The binder covers a long stretch of cell division protein ZapA from Negativicutes: a small strand region, the helix beside it, and one face of the long C-terminal helix. Much of this surface is nonpolar, with charged side chains scattered along it.

Target sequence: MSEIKNKVTVEIYGESYALKGNLEEARIRRLAVMLDERMKKTAKVNLRLSPAKIAVLTALNIADEFLRLEQDYLELLELIKEDK

The starting design is a 93-residue minibinder that meets ZapA with helices 1 and 3.

Starting sequence: SKRLREFIEKVRLNADMVKFMTMFLEDKSGGYEGMSPRSKKFKSKAESHADRILELADRLEAGGLSKDEMIEIIEEMLEHHRAIRRLFVDYFS

Predicted complex (target, then binder):
Amino acid sequence: MSEIKNKVTVEIYGESYALKGNLEEARIRRLAVMLDERMKKTAKVNLRLSPAKIAVLTALNIADEFLRLEQDYLELLELIKEDK
Amino acid sequence: SKRLREFIEKVRLNADMVKFMTMFLEDKSGGYEGMSPRSKKFKSKAESHADRILELADRLEAGGLSKDEMIEIIEEMLEHHRAIRRLFVDYFS
């Protein structure tokens, strides 16, 4: 596969980032919006946290979701194996 | 099939997030040229695993697979997911 490098400028929680990579521009923008929304939600619940601490807390929640995904794999495999 | 569709959507989002994170790491480093060899290796390996997961998710979504074929694909996807997890643990430890 050739290295397709899309360059997209996005804004996340008030900061601009010029991102390059082999992910479609539409996907890059959707992820940036999702992350921005998660940080804003975290900020509403944690009114006294700095933007840096809000980012860390948001990242910890995302990491937890990533780690839990293994269980989703195992559960789906079990369901398929039980199906006749 | 609803359970399978929901699984595929979650896995795709996760793989896209991995790729997004490596793009963010690159930007924070001042571009690719500013990345250390360690960071470049992490980015390359993580993106390769994520891309393979996305390819396999496409095969699952397309359908027409036997039960055994679906199991093999999902097991391969899981191996790549675990590899990404190991890369994260090693890189940030």

All structures and binding effects here are computed estimates that only experiments could confirm. Swaps are always in the binder, and each variant is built on and compared with the working design, the best so far.

## Variant 1: E75->D

Under E75->D, the interface is predicted to become neither stronger nor weaker. The shorter acid on helix 3 keeps touching target L77 but loses the salt bridge to target K81, suggesting that this bridge matters little. The binder keeps E75.

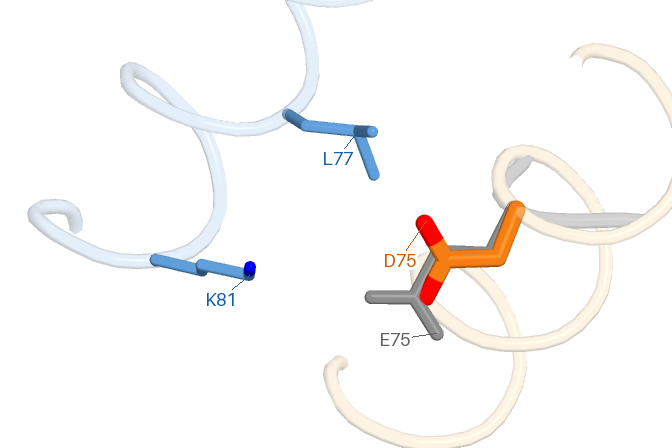
E75->D beside target L77 and K81, with the old side chain gray, the new one orange and target residues blue. The close-ups each come from a single predicted structure, whose polar contacts are dashed; only those that persist from model to model count as bonds in the text.

## Variant 2: R12->S

R12->S appears to have no effect on predicted binding. Neither side chain makes steady contact with ZapA from this spot on helix 1, which probably explains the result. The swap is dropped.

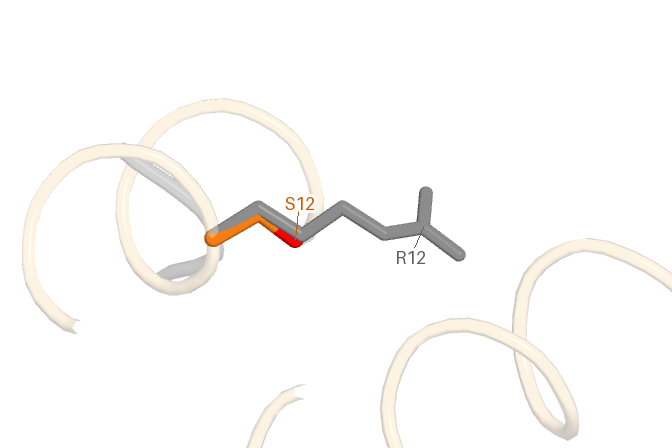
R12->S, with no target residue near enough to draw.

## Variant 3: N14->A + F24->I

N14->A + F24->I is a predicted gain for binding. On helix 1, alanine keeps target F66 and lets go of L69, while isoleucine keeps target Y17 and adds L19. Shedding a polar amide amid nonpolar residues may help, as may a branched side chain against the strand, but the effects cannot be separated. Both swaps carry forward.

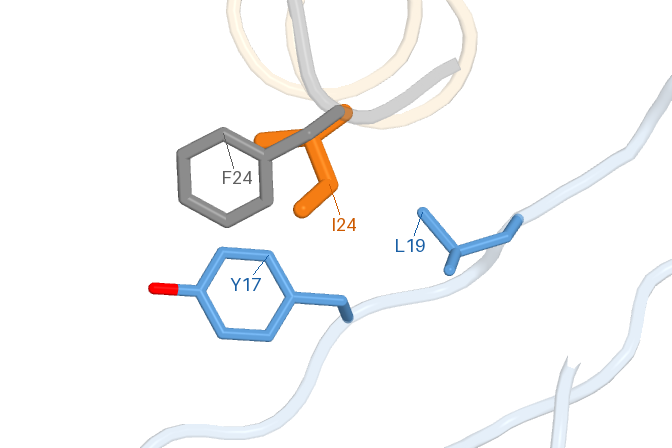
F24->I with target Y17 and L19.

## Variant 4: H81->N

Here's my read on H81->N: probably a gain in computed affinity. On helix 3, asparagine preserves the hydrogen bond to the target's F66 backbone and the contacts with F66 and Y73, giving up L69 and E70. Among shifts elsewhere, binder V18 reaches target F66. The histidine ring may have crowded this site. The working design takes N81.

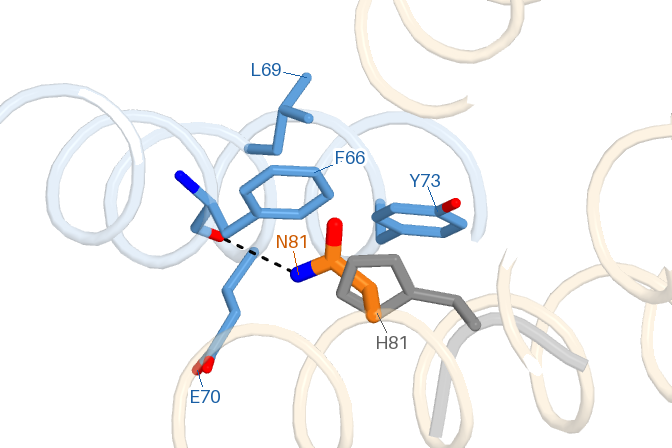
H81->N with target F66, L69, E70 and Y73.

## Variant 5: F20->L + D27->S + F88->L

Entry — F20->L + D27->S + F88->L: a predicted improvement on the working design. Binder F20 spreads over target I12, L19, I28, L31, A32 and L35, whereas leucine meets only L31 and L35. Serine preserves the hydrogen bond to the target's A18 backbone. On helix 3, binder L88 adds target I62 and F66 to the existing A63 contact. Smaller side chains may seat the helices better, though no swap is isolated. All three carry forward.

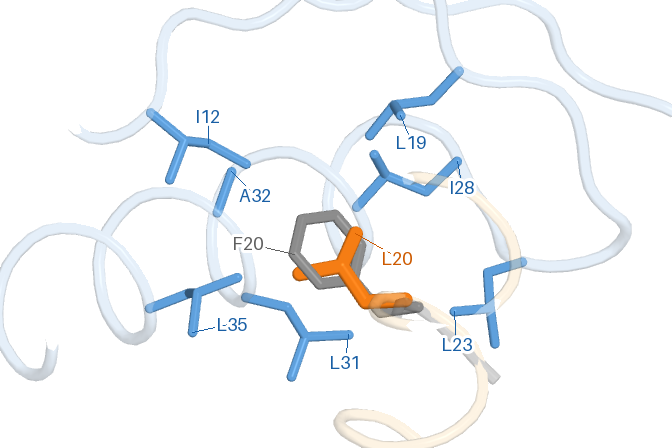
F20->L amid target I12, L19, I28, L31, A32 and L35.

## Variant 6: L20->W + M70->A

Under L20->W + M70->A, the interface is expected to become much weaker. Tryptophan reaches target V10, I12, L19, I28 and A32, but both it and binder M17 lose target L35. Alanine on helix 3 only grazes target I80, which methionine rests against. The bulky ring may prop helix 1 away, and the lost methionine could also contribute. Neither swap is kept.

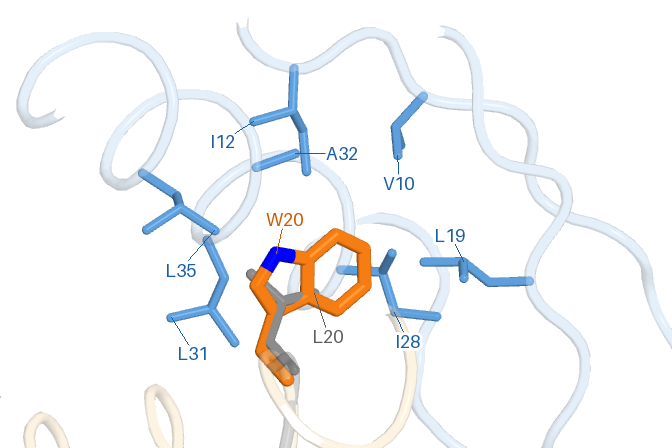
L20->W amid target V10, I12, L19, I28, L31, A32 and L35.

## Variant 7: V11->I + I71->D

V11->I + I71->D appears to leave modelled binding unchanged. Isoleucine on helix 1 adds target L69 to Y73. Aspartate on helix 3 largely gives up target L77, I80 and K81, and binder K67 and E75 also release target K81. Either this end is forgiving or the swaps offset each other. The working design stands.

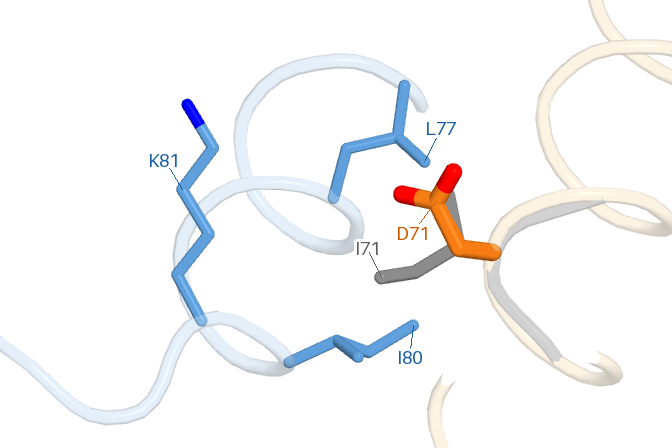
I71->D with target L77, I80 and K81.

## Variant 8: I74->L + N81->H + L88->Q

I74->L + N81->H + L88->Q is a large predicted loss for binding. Binder L74 adds target Y73, and histidine regains target L69 and E70. Glutamine loses target I62 and A63 and hardly reaches F66. Undoing variant 4 and putting a polar group on a nonpolar patch are both plausible costs. The swaps are discarded.

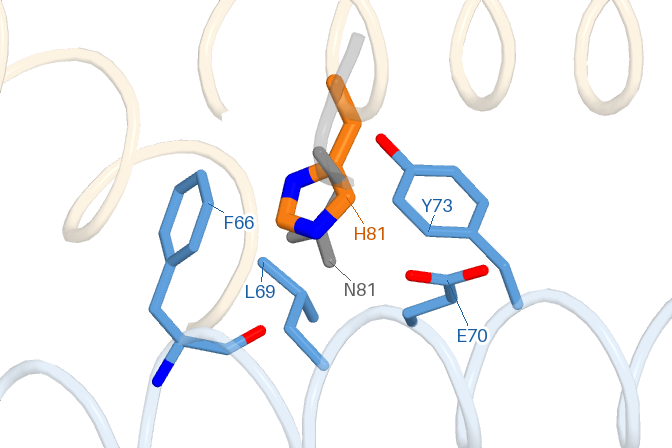
N81->H with target F66, L69, E70 and Y73.

## Variant 9: L20->F + S27->E + N81->H

My read on L20->F + S27->E + N81->H: probably a large loss in computed affinity. Phenylalanine trades target L35 for I12, L19 and A32. Glutamate lies along target Y17, A18 and L19 without serine's backbone hydrogen bond, and histidine again reaches target L69 and E70. Every swap adds bulk, so crowding is a reasonable guess. None is kept.

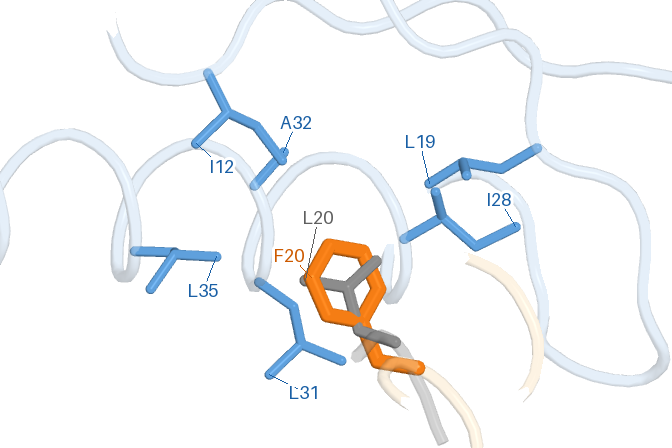
L20->F amid target I12, L19, I28, L31, A32 and L35.

## Variant 10: M77->Q

Entry — M77->Q: no predicted change from the working design. Both side chains lean on target Y73 from helix 3, so a polar residue of similar length seems to suffice. The binder keeps M77.

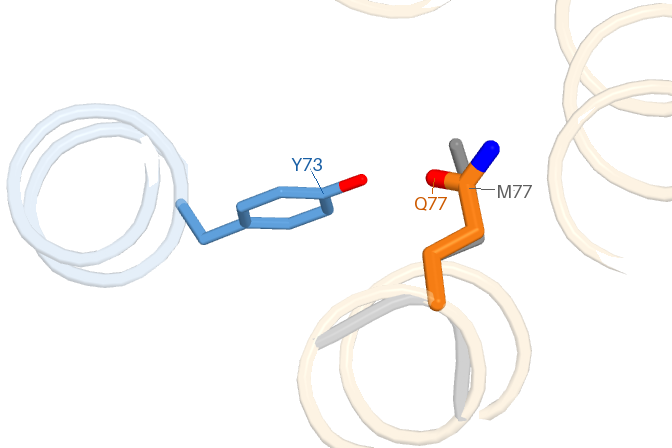
M77->Q beside target Y73.

## Variant 11: K28->V

Under K28->V, the modelled interface is about as strong as before. Valine on helix 1 preserves the contact with target Y17, although binder S27 slips off that ring. The lysine's charge seems dispensable, but the swap is not adopted.

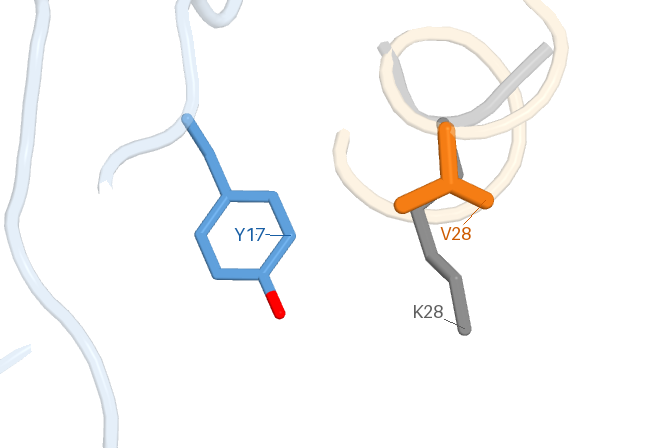
K28->V beside target Y17.

## Variant 12: M23->D + R85->L

M23->D + R85->L appears to impair predicted binding severely. Methionine on helix 1 nestles against target L19, K20, G21 and I28, a site aspartate scarcely reaches. Leucine on helix 3 keeps target L67 and trades F66 for A63. Binder M17 and L20 also lose target L35. A short acid in place of nonpolar packing is a likely cause, though neither swap is tested alone. Both are dropped.

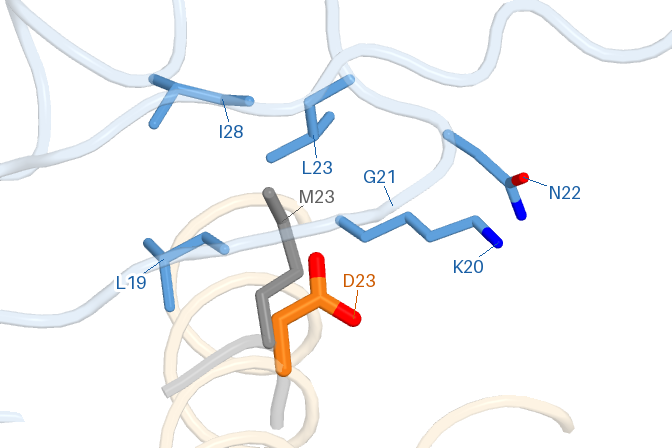
M23->D with target L19 through L23 and I28.

## Variant 13: L13->Q + I24->V

L13->Q + I24->V is binding-neutral in the prediction. Glutamine still touches target M34, while valine holds target Y17 and exchanges I12 for L19. Helix 1 stays similarly engaged, which may explain the tolerance. The working design is unchanged.

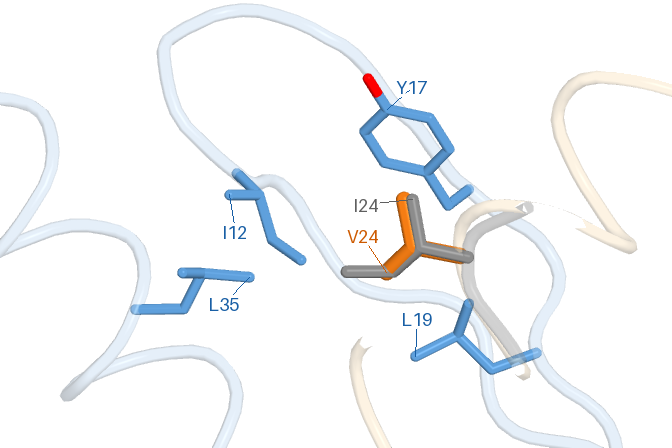
I24->V with target I12, Y17, L19 and L35.

## Variant 14: I74->L

Here's my read on I74->L: probably no real difference in computed affinity. Leucine keeps target L76 and L77 and adds Y73, to no evident benefit. This points to the other swaps as the source of variant 8's loss. The binder keeps I74.

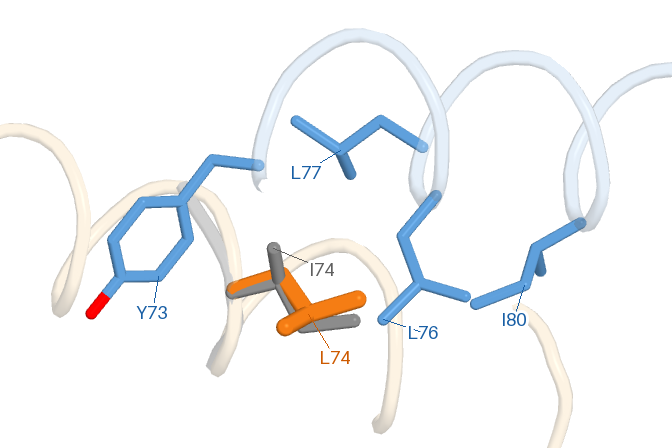
I74->L with target Y73, L76, L77 and I80.

## Variant 15: R82->W

Entry — R82->W: a predicted regression from the working design. Arginine on helix 3 forms a salt bridge with target E70. Tryptophan still touches that glutamate and hydrogen-bonds to it, but a neutral donor apparently cannot replace the charge pair. The arginine stays.

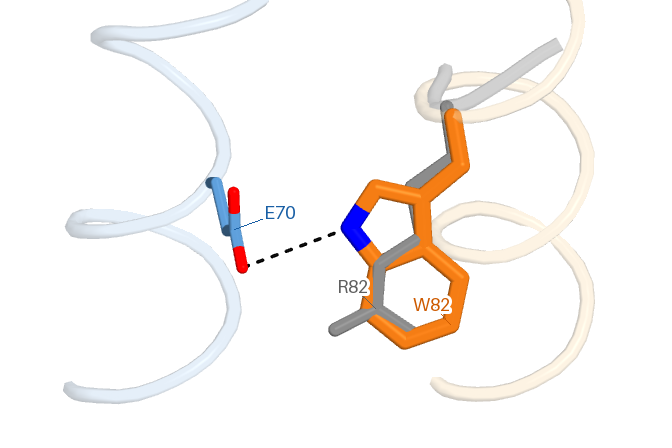
R82->W beside target E70.

## Variant 16: M77->Q + R82->E + R85->E

Under M77->Q + R82->E + R85->E, the interface is predicted to become weaker. The salt bridge to target E70 disappears, and both new glutamates sit near that acid. Glutamine keeps target Y73 and is neutral alone in variant 10, so the charge reversals are the likely cause. None carries forward.

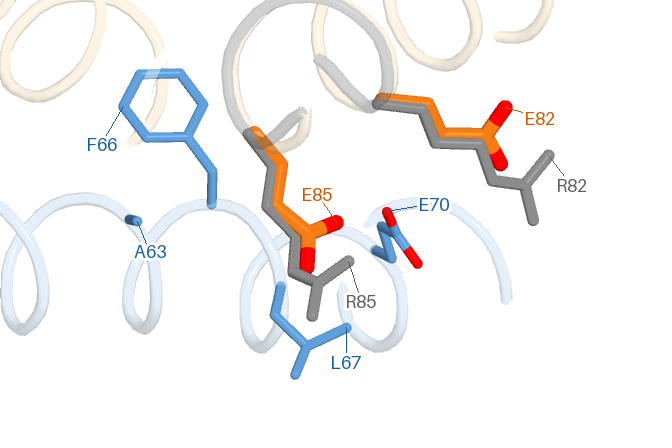
R85->E + R82->E with target A63, F66, L67 and E70.

## The final design

The best design is variant 5, which carries N14->A + F20->L + F24->I + D27->S + H81->N + F88->L relative to the start. It is predicted to bind far better than the starting design, and its interface is modelled with confidence.

Final sequence: SKRLREFIEKVRLAADMVKLMTMILESKSGGYEGMSPRSKKFKSKAESHADRILELADRLEAGGLSKDEMIEIIEEMLEHNRAIRRLLVDYFS

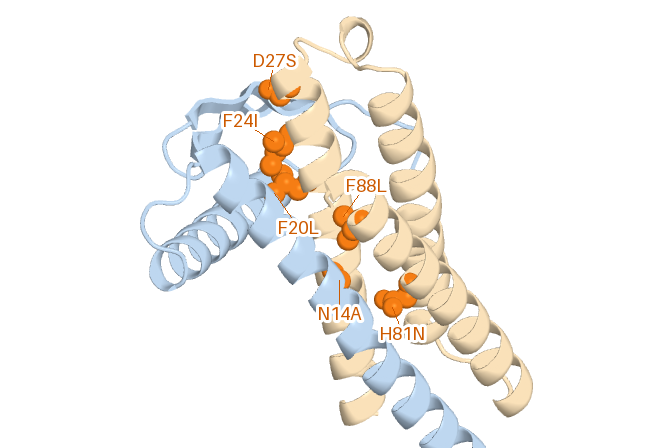
The final complex, with the target pale blue, the binder pale orange and side chains that differ from the start as orange spheres.

## What ZapA wants from a binder

On binder helix 1, the predictions favor moderately sized nonpolar side chains: M17 and L20 against target L31 and L35, M23 against target L19 and I28, and isoleucine or valine at 24 against target Y17. Small residues accompany them, with binder A14 at target F66 and binder S27 bonded to the target's A18 backbone.

On helix 3, they favor a compact hydrogen-bonding asparagine at 81 by target F66, a positive arginine at 82 opposite target E70, and leucine at 88 over target I62, A63 and F66. The preferences at binder 81 and 82 rest on single swaps; the others are inferred from contacts and combined swaps. Binder positions 12, 28, 74, 75 and 77 each tolerate the replacement tried.

The predictions argue against histidine at binder 81 and against losing the positive charge or adding acids near target E70. Less certainly, they disfavor aromatics at binder 20, acids at 23 or 27, and a polar residue at 88. Touching more of ZapA is no reliable guide, since at binder 20 and 81 the favored designs use smaller side chains that touch less.